# Tuning a minibinder against a bacterial deaminase

An asparagine sits in a loop near the start of the target chain, its amide able to both donate and accept hydrogen bonds. The target is a bacterial 2-iminobutanoate/2-iminopropanoate deaminase, and the binder is a 64-residue, three-helix minibinder. All structures and binding outcomes here are computed, not measured.

Target sequence: MKKIVYTKNAPAPIGPYSQAVRYGNLVLVSGQVAINPATGQFESGDIKSQTKLVMENLKAILLEEGLSFAEVLKCSIFIKDMNDFPVINEIYGGYFKSEPPARETVEVARLPKDALVEISLIAGIDA

Starting binder: GPTFAELYFAYKYALEDNPNPEMYDAVMKAVDESSLSDKDKEKLKDMLKDIMRLLEKRIERLNQ

Predicted complex (target, then binder):
Amino acid sequence: MKKIVYTKNAPAPIGPYSQAVRYGNLVLVSGQVAINPATGQFESGDIKSQTKLVMENLKAILLEEGLSFAEVLKCSIFIKDMNDFPVINEIYGGYFKSEPPARETVEVARLPKDALVEISLIAGIDA
Amino acid sequence: GPTFAELYFAYKYALEDNPNPEMYDAVMKAVDESSLSDKDKEKLKDMLKDIMRLLEKRIERLNQ
């Protein structure tokens, strides 16, 4: 049975989606943009600040299920401008100690809130 | 003075870096002494308390 995951330390859903869903040993996390969970407002800062906030939002959702980035199996990265990839990659990489997850990165025409980056992930619970 | 959001992340990082009772008490005291409204102090403490609870649960699991 699927379980709806919610934490007050990540942005509340503003539409027909959950922050994450747990099914069996998988946790599927909705794509995060740079919305500040403390204010509920989109932070229109530079790519460095947006990427950091995205990763912190993902971290909070993982923590609600007792997980960290060590349990992440796959990330999907959606970016507005591929020229930002080196900056995104540096910050993103700082969240993984070793054995990084599977990954895809694509440039998109537009993201919600005109965000510069959105990242979703799938994590696995190890018994 | 510092905004709600600035204090939230500063104290979140402090707890993540040092998830112990002494740090928790220091953070809660710092929120009470801040220039935030009483309503915002209560909201901030509630969010940080939840972070600390989850950090403690994860640390406990990892020590098993």

Each mutant carries one swap in the binder and is compared with the baseline, the best design so far.

## 1. M47Q

Binder M47, in helix 3, packs against target K8 and makes a backbone hydrogen bond to target N9. The prediction for M47Q is that binding is down. No reliable pose emerges. Glutamine keeps the backbone groups, so the likely cost is replacing a greasy side chain with a polar one.

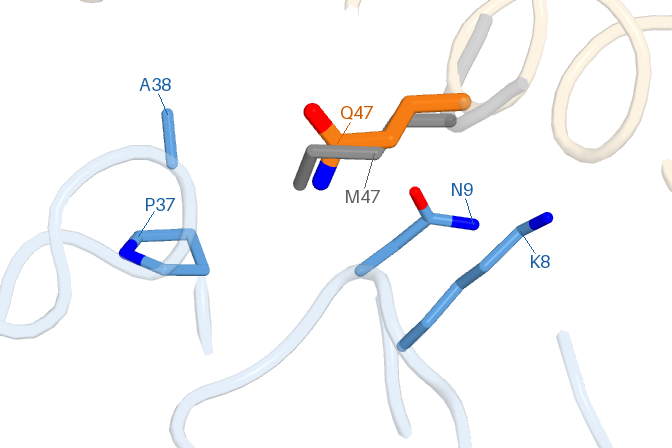
M47Q near target K8, N9, P37 and A38, with the old side chain gray, the new one orange and target residues blue. Only one of the repeated predictions is pictured each time, with dashes for its possible hydrogen bonds; some don't hold up in repeat predictions, and the text doesn't count them.

## 2. L54I

Binder L54, in helix 3, rests on target L63 and E64. With L54I, the binder is predicted to bind less avidly. Its placement becomes uncertain. Isoleucine is just as hydrophobic but branches nearer the backbone, which suggests that shape matters here.

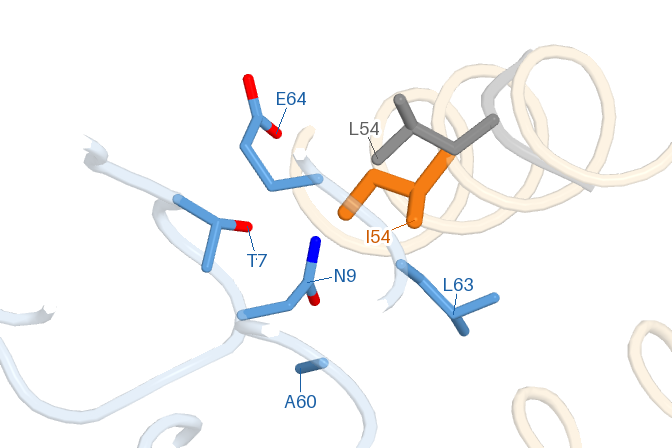
L54I with target T7, N9, A60, L63 and E64.

## 3. Y8F

Binder Y8, in helix 1, hydrogen-bonds to target N9 and packs on target P37 and A38. Y8F lowers the predicted affinity. Phenylalanine only grazes target N9 and P37, and binder M47 loses its backbone bond to N9. The missing hydroxyl probably helps hold this loop against the binder.

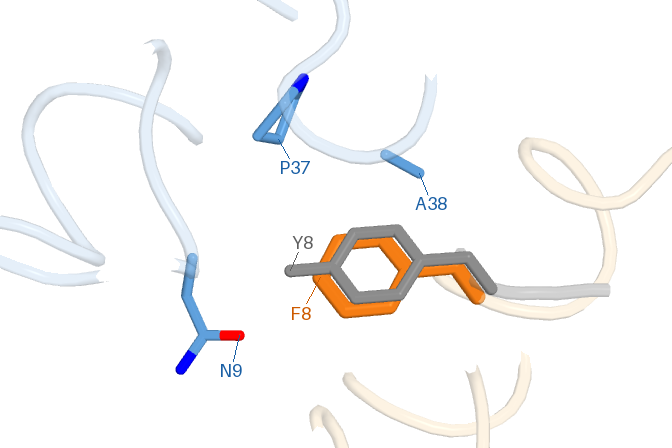
Y8F with target N9, P37 and A38.

## 4. Y8R

Arginine now replaces the same tyrosine, which links target N9 to P37 and A38. With Y8R installed, the model expects a far inferior binder. It finds no dependable pose. Arginine can donate hydrogen bonds, but its flexible, charged chain is probably a poor substitute for a rigid ring tipped with a hydroxyl.

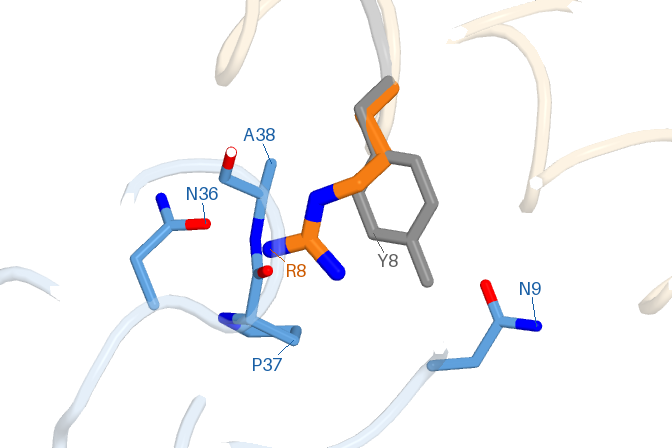
Y8R laid onto the earlier design's pose, with target N9, N36, P37 and A38.

## 5. R58H

Binder R58, in helix 3, packs along target L63, L67 and S68. It also hydrogen-bonds to target S68 and the G66 backbone, and forms a salt bridge with target E71. The predicted affinity of R58H comes out behind the baseline. The docking is unsettled, plausibly because histidine, shorter and mostly neutral, cannot span these partners.

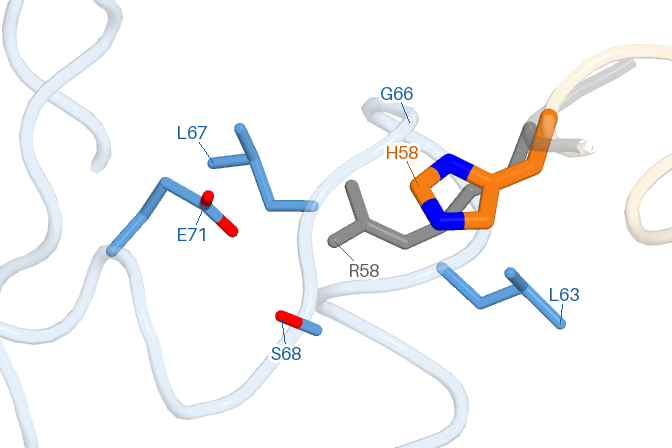
R58H with target L63, G66, L67, S68 and E71.

## 6. R58P

Proline takes the place of that arginine, whose contacts run from target L63 to E71. The computed call for R58P is that binding is sharply down. Again there is no trustworthy pose. Proline offers neither charge nor hydrogen-bond donors, and it probably distorts helix 3 as well.

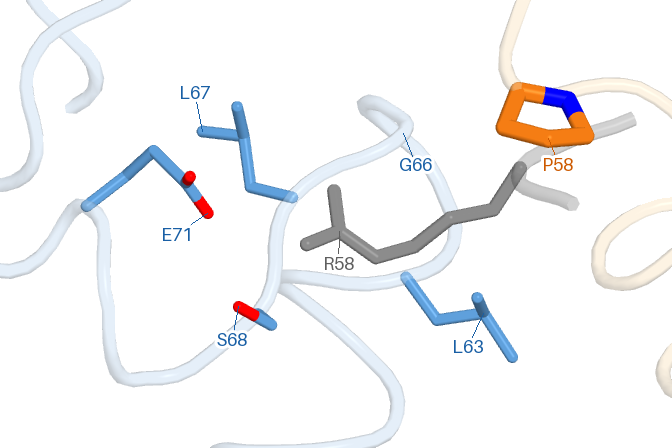
R58P with target L63, G66, L67, S68 and E71.

## 7. F9M

Binder F9, in helix 1, lies against target N36, P37 and L53. With F9M, the binder is expected to hold the target less tightly. Methionine leaves those partners and touches target E56 instead. A broad, flat ring seems to fill this spot better than a flexible chain.

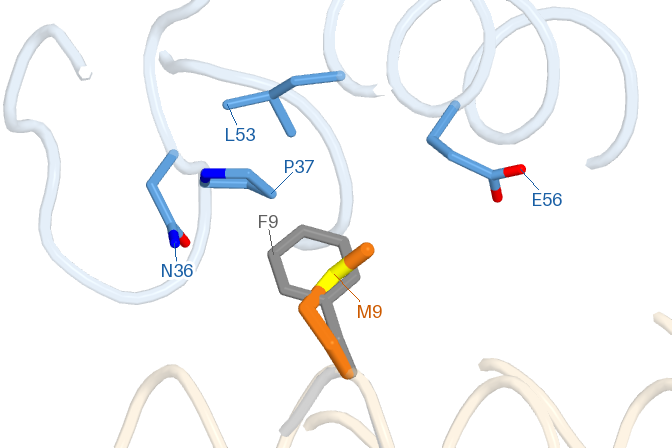
F9M with target N36, P37, L53 and E56.

## 8. A5S

Consider A5S, in helix 1, where the binder's alanine just brushes target N36, A38 and T39. Relative to the baseline, predicted affinity is greatly raised. Serine hydrogen-bonds to target N36, probably gaining a polar anchor for very little added bulk. This mutant becomes the baseline.

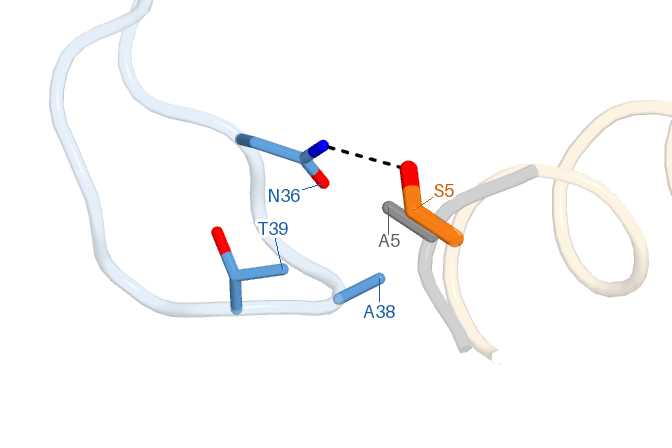
A5S with target N36, A38 and T39.

## 9. I51Y

Binder I51, in helix 3, packs on target N9. With I51Y installed, the design is predicted to be a superior binder. Tyrosine keeps that contact and reaches target L63, which binder L55 stops touching. Binder M47 shifts its packing from target K8 to A38, and binder D50 gains hydrogen bonds to target T7 and N9. The larger ring may seat the helix more snugly. I51Y joins A5S in the baseline.

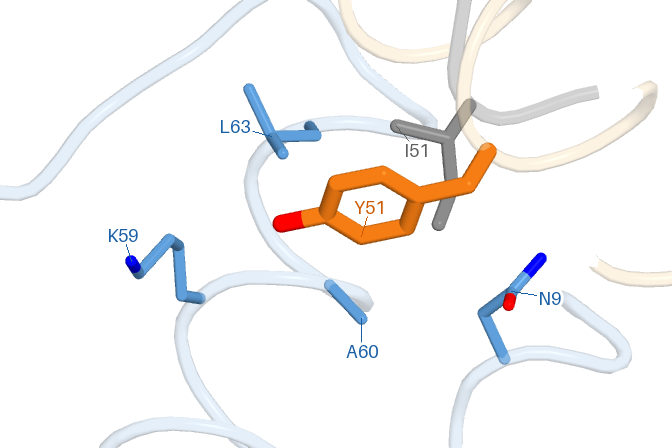
I51Y with target N9, K59, A60 and L63.

## 10. Y8F

Y8F is now made in the updated baseline, where binder Y8 bonds to target N9 and packs on target A38. Its computed affinity comes out far behind. Phenylalanine again makes only glancing contact with target N9 and P37. The neighboring gains evidently do not make the hydroxyl dispensable.

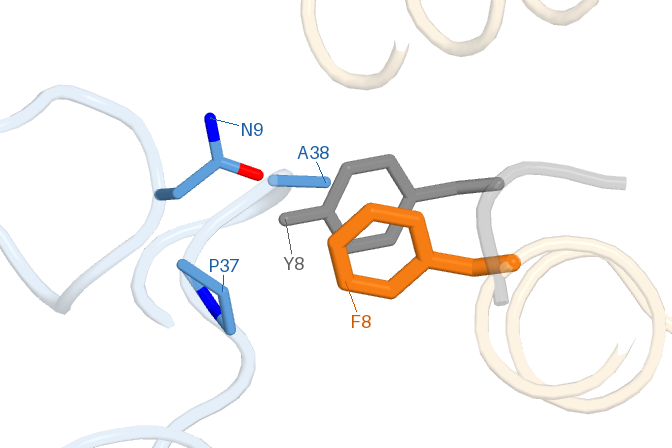
Y8F in the updated baseline, with target N9, P37 and A38.

## 11. A30G

Binder A30, in helix 2, has no lasting contact with the target. The call for A30G is that predicted binding is about flat. Glycine makes no steady contact either, and any loosening of the helix does not show in the result. The baseline keeps alanine.

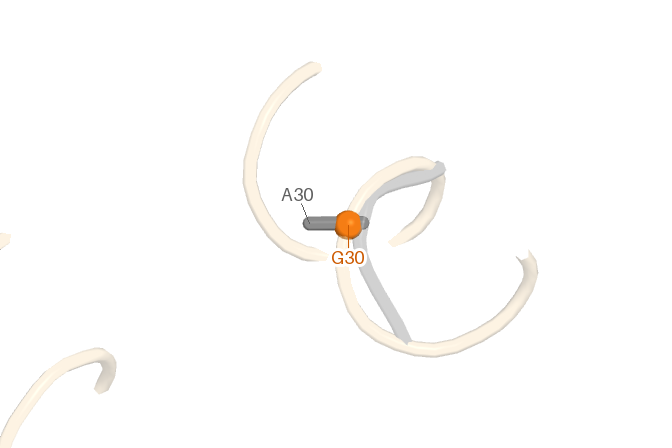
A30G, with no target residue close enough to draw.

## 12. D50S

Binder D50, in helix 3, hydrogen-bonds to target T7 and N9, packs on target K8 and lies near the like-charged target E64. With D50S, the binder is predicted to bind more avidly. Serine keeps the K8 contact and the N9 bond, while binder Y51 gains a backbone bond to N9 and binder L54 packs against it. Relief of charge repulsion and a closer fit may outweigh losing the T7 bond and a salt bridge from binder R53 to target E64. D50S is carried forward.

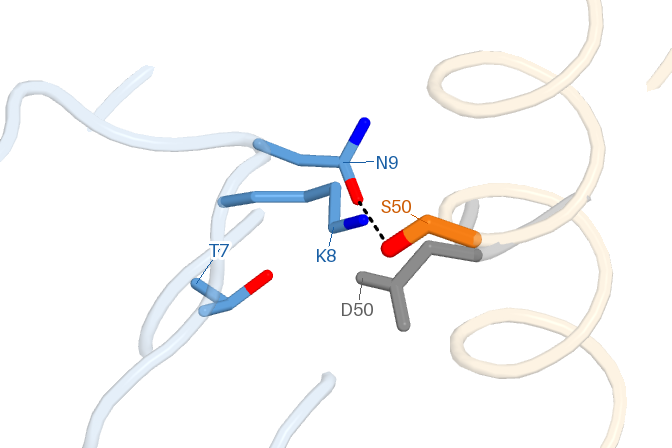
D50S with target T7, K8 and N9.

## 13. F4L

Consider F4L, in helix 1, where the binder's phenylalanine packs on target A38. Predicted affinity is neither clearly raised nor lowered. Leucine scarcely reaches A38. Binder M47 picks up target P37 while binder F9 lets go of target N36, so the changes may offset each other. F4 stays.

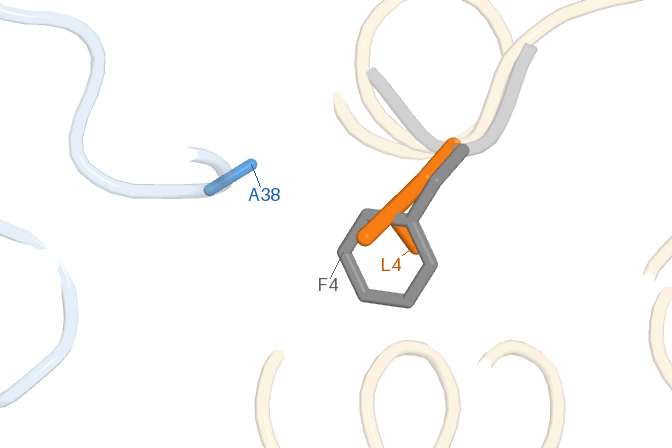
F4L with target A38.

## 14. R61H

Binder R61, late in helix 3, leans on target G66 and L67. With R61H installed, the model expects a roughly equivalent binder. Histidine touches only G66, suggesting that arginine's reach and charge add little here. The swap is not kept.

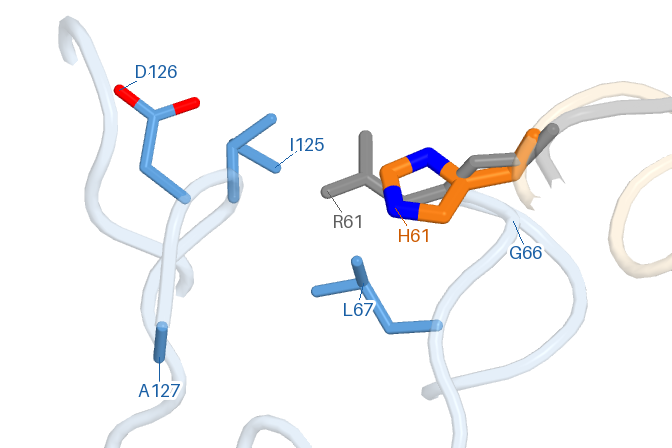
R61H with target G66, L67, I125, D126 and A127.

## 15. R61F

Phenylalanine replaces the same arginine beside target G66 and L67. The predicted affinity of R61F comes out about even with the baseline. The ring keeps both contacts and adds target E71 and I125, so the contacts alone do not explain the result. R61 remains.

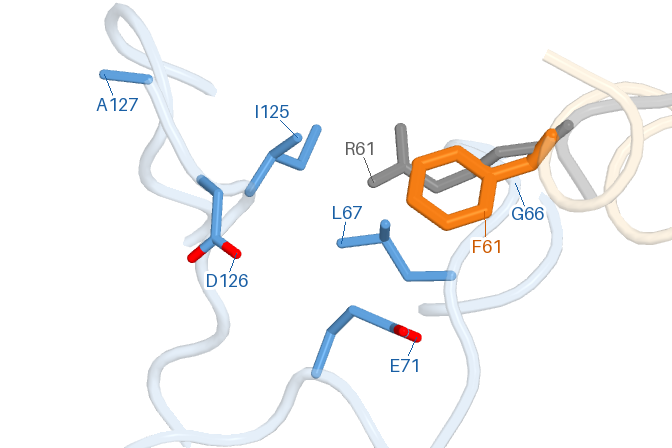
R61F with target G66, L67, E71, I125, D126 and A127.

## 16. R58Q

Binder R58 still packs on target L63, L67 and S68, bonds to G66 and S68, and pairs with E71. For R58Q, computed binding is down. Glutamine retains the L63 packing and bonds to the target L67 backbone, but the other links are gone, and binder K57 stops packing on target E64. As with histidine and proline, the lost length and positive charge are the likely cause.

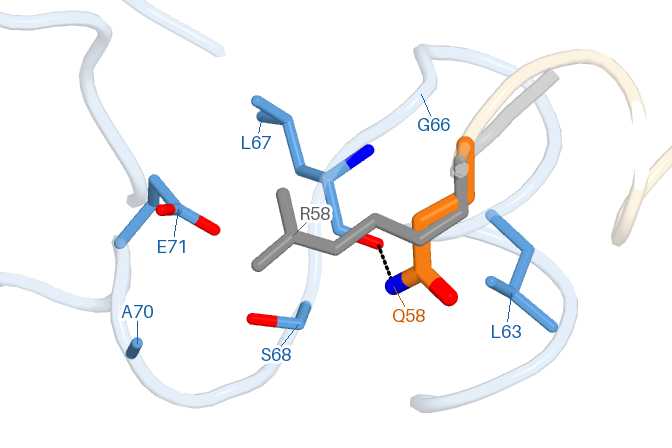
R58Q with target L63, G66, L67, S68, A70 and E71.

## 17. D46E

Binder D46, in helix 3, forms a salt bridge with target K8. With D46E, the binder is expected to bind much as before. The longer glutamate hardly meets K8, which suggests that this bridge contributes little. The baseline keeps D46.

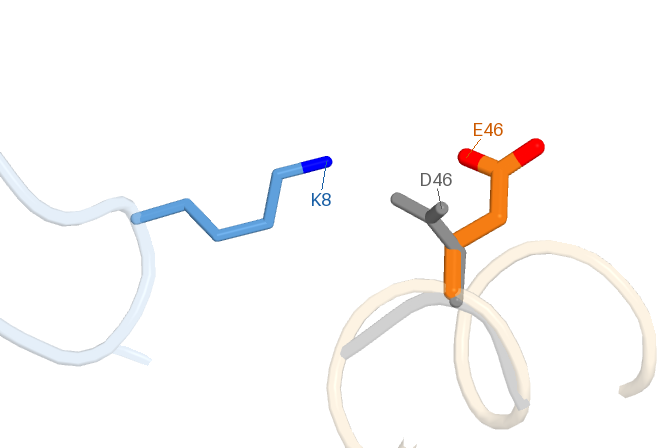
D46E with target K8.

## 18. Q64M

Consider Q64M, at the binder's C-terminus, where glutamine has no steady target contact. Predicted affinity is essentially unchanged. Methionine finds no lasting partner either, as might be expected of a loose chain end. The swap is not adopted.

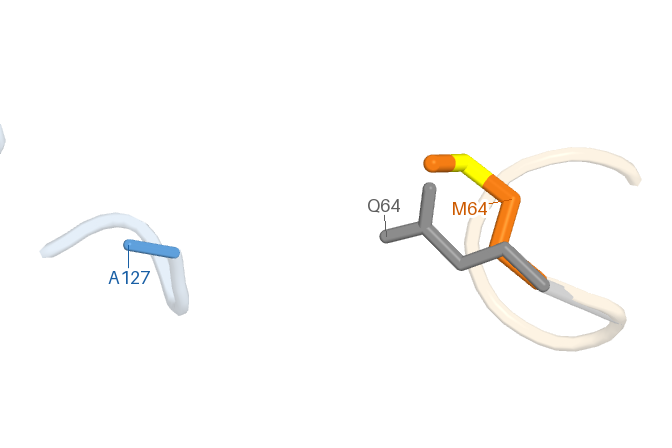
Q64M with target A127.

## What this target wants

The best design combines A5S, I51Y and D50S. It is predicted to bind far better than the start, with a confidently modelled interface.

Final binder: GPTFSELYFAYKYALEDNPNPEMYDAVMKAVDESSLSDKDKEKLKDMLKSYMRLLEKRIERLNQ

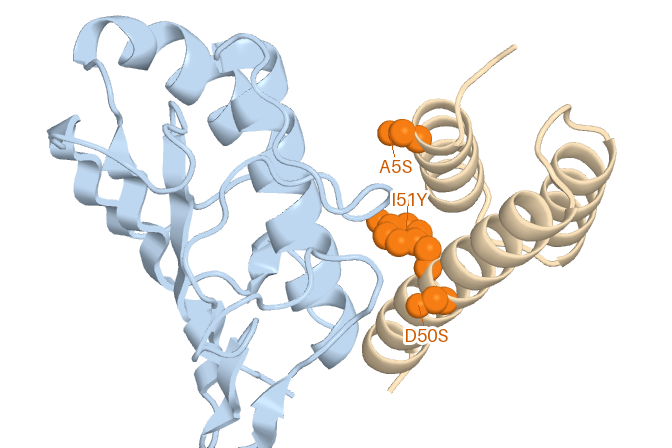
The final complex, with the target pale blue, the binder pale orange and side chains that differ from the start as orange spheres.

The predictions favor surrounding target N9 with hydrogen bonds and close packing. On the binder, that means tyrosine with its hydroxyl at position 8, a small neutral serine at 50 and a large tyrosine at 51 that also reaches target L63. Methionine at 47 and leucine at 54 complete the fit. Near target N36, the model prefers serine at binder position 5 as a hydrogen-bond partner and phenylalanine at 9 for packing. Across target G66 to E71, it prefers the long, positive arginine at binder position 58.

The predictions argue against removing the hydroxyl or ring at binder position 8, or the ring at 9. They also disfavor glutamine at 47, an acid at 50 near target E64, beta branching at 54, and shorter residues at 58, especially proline. Binder positions 4, 30, 46, 61 and 64 tolerate the swaps tried, with no clear predicted gain.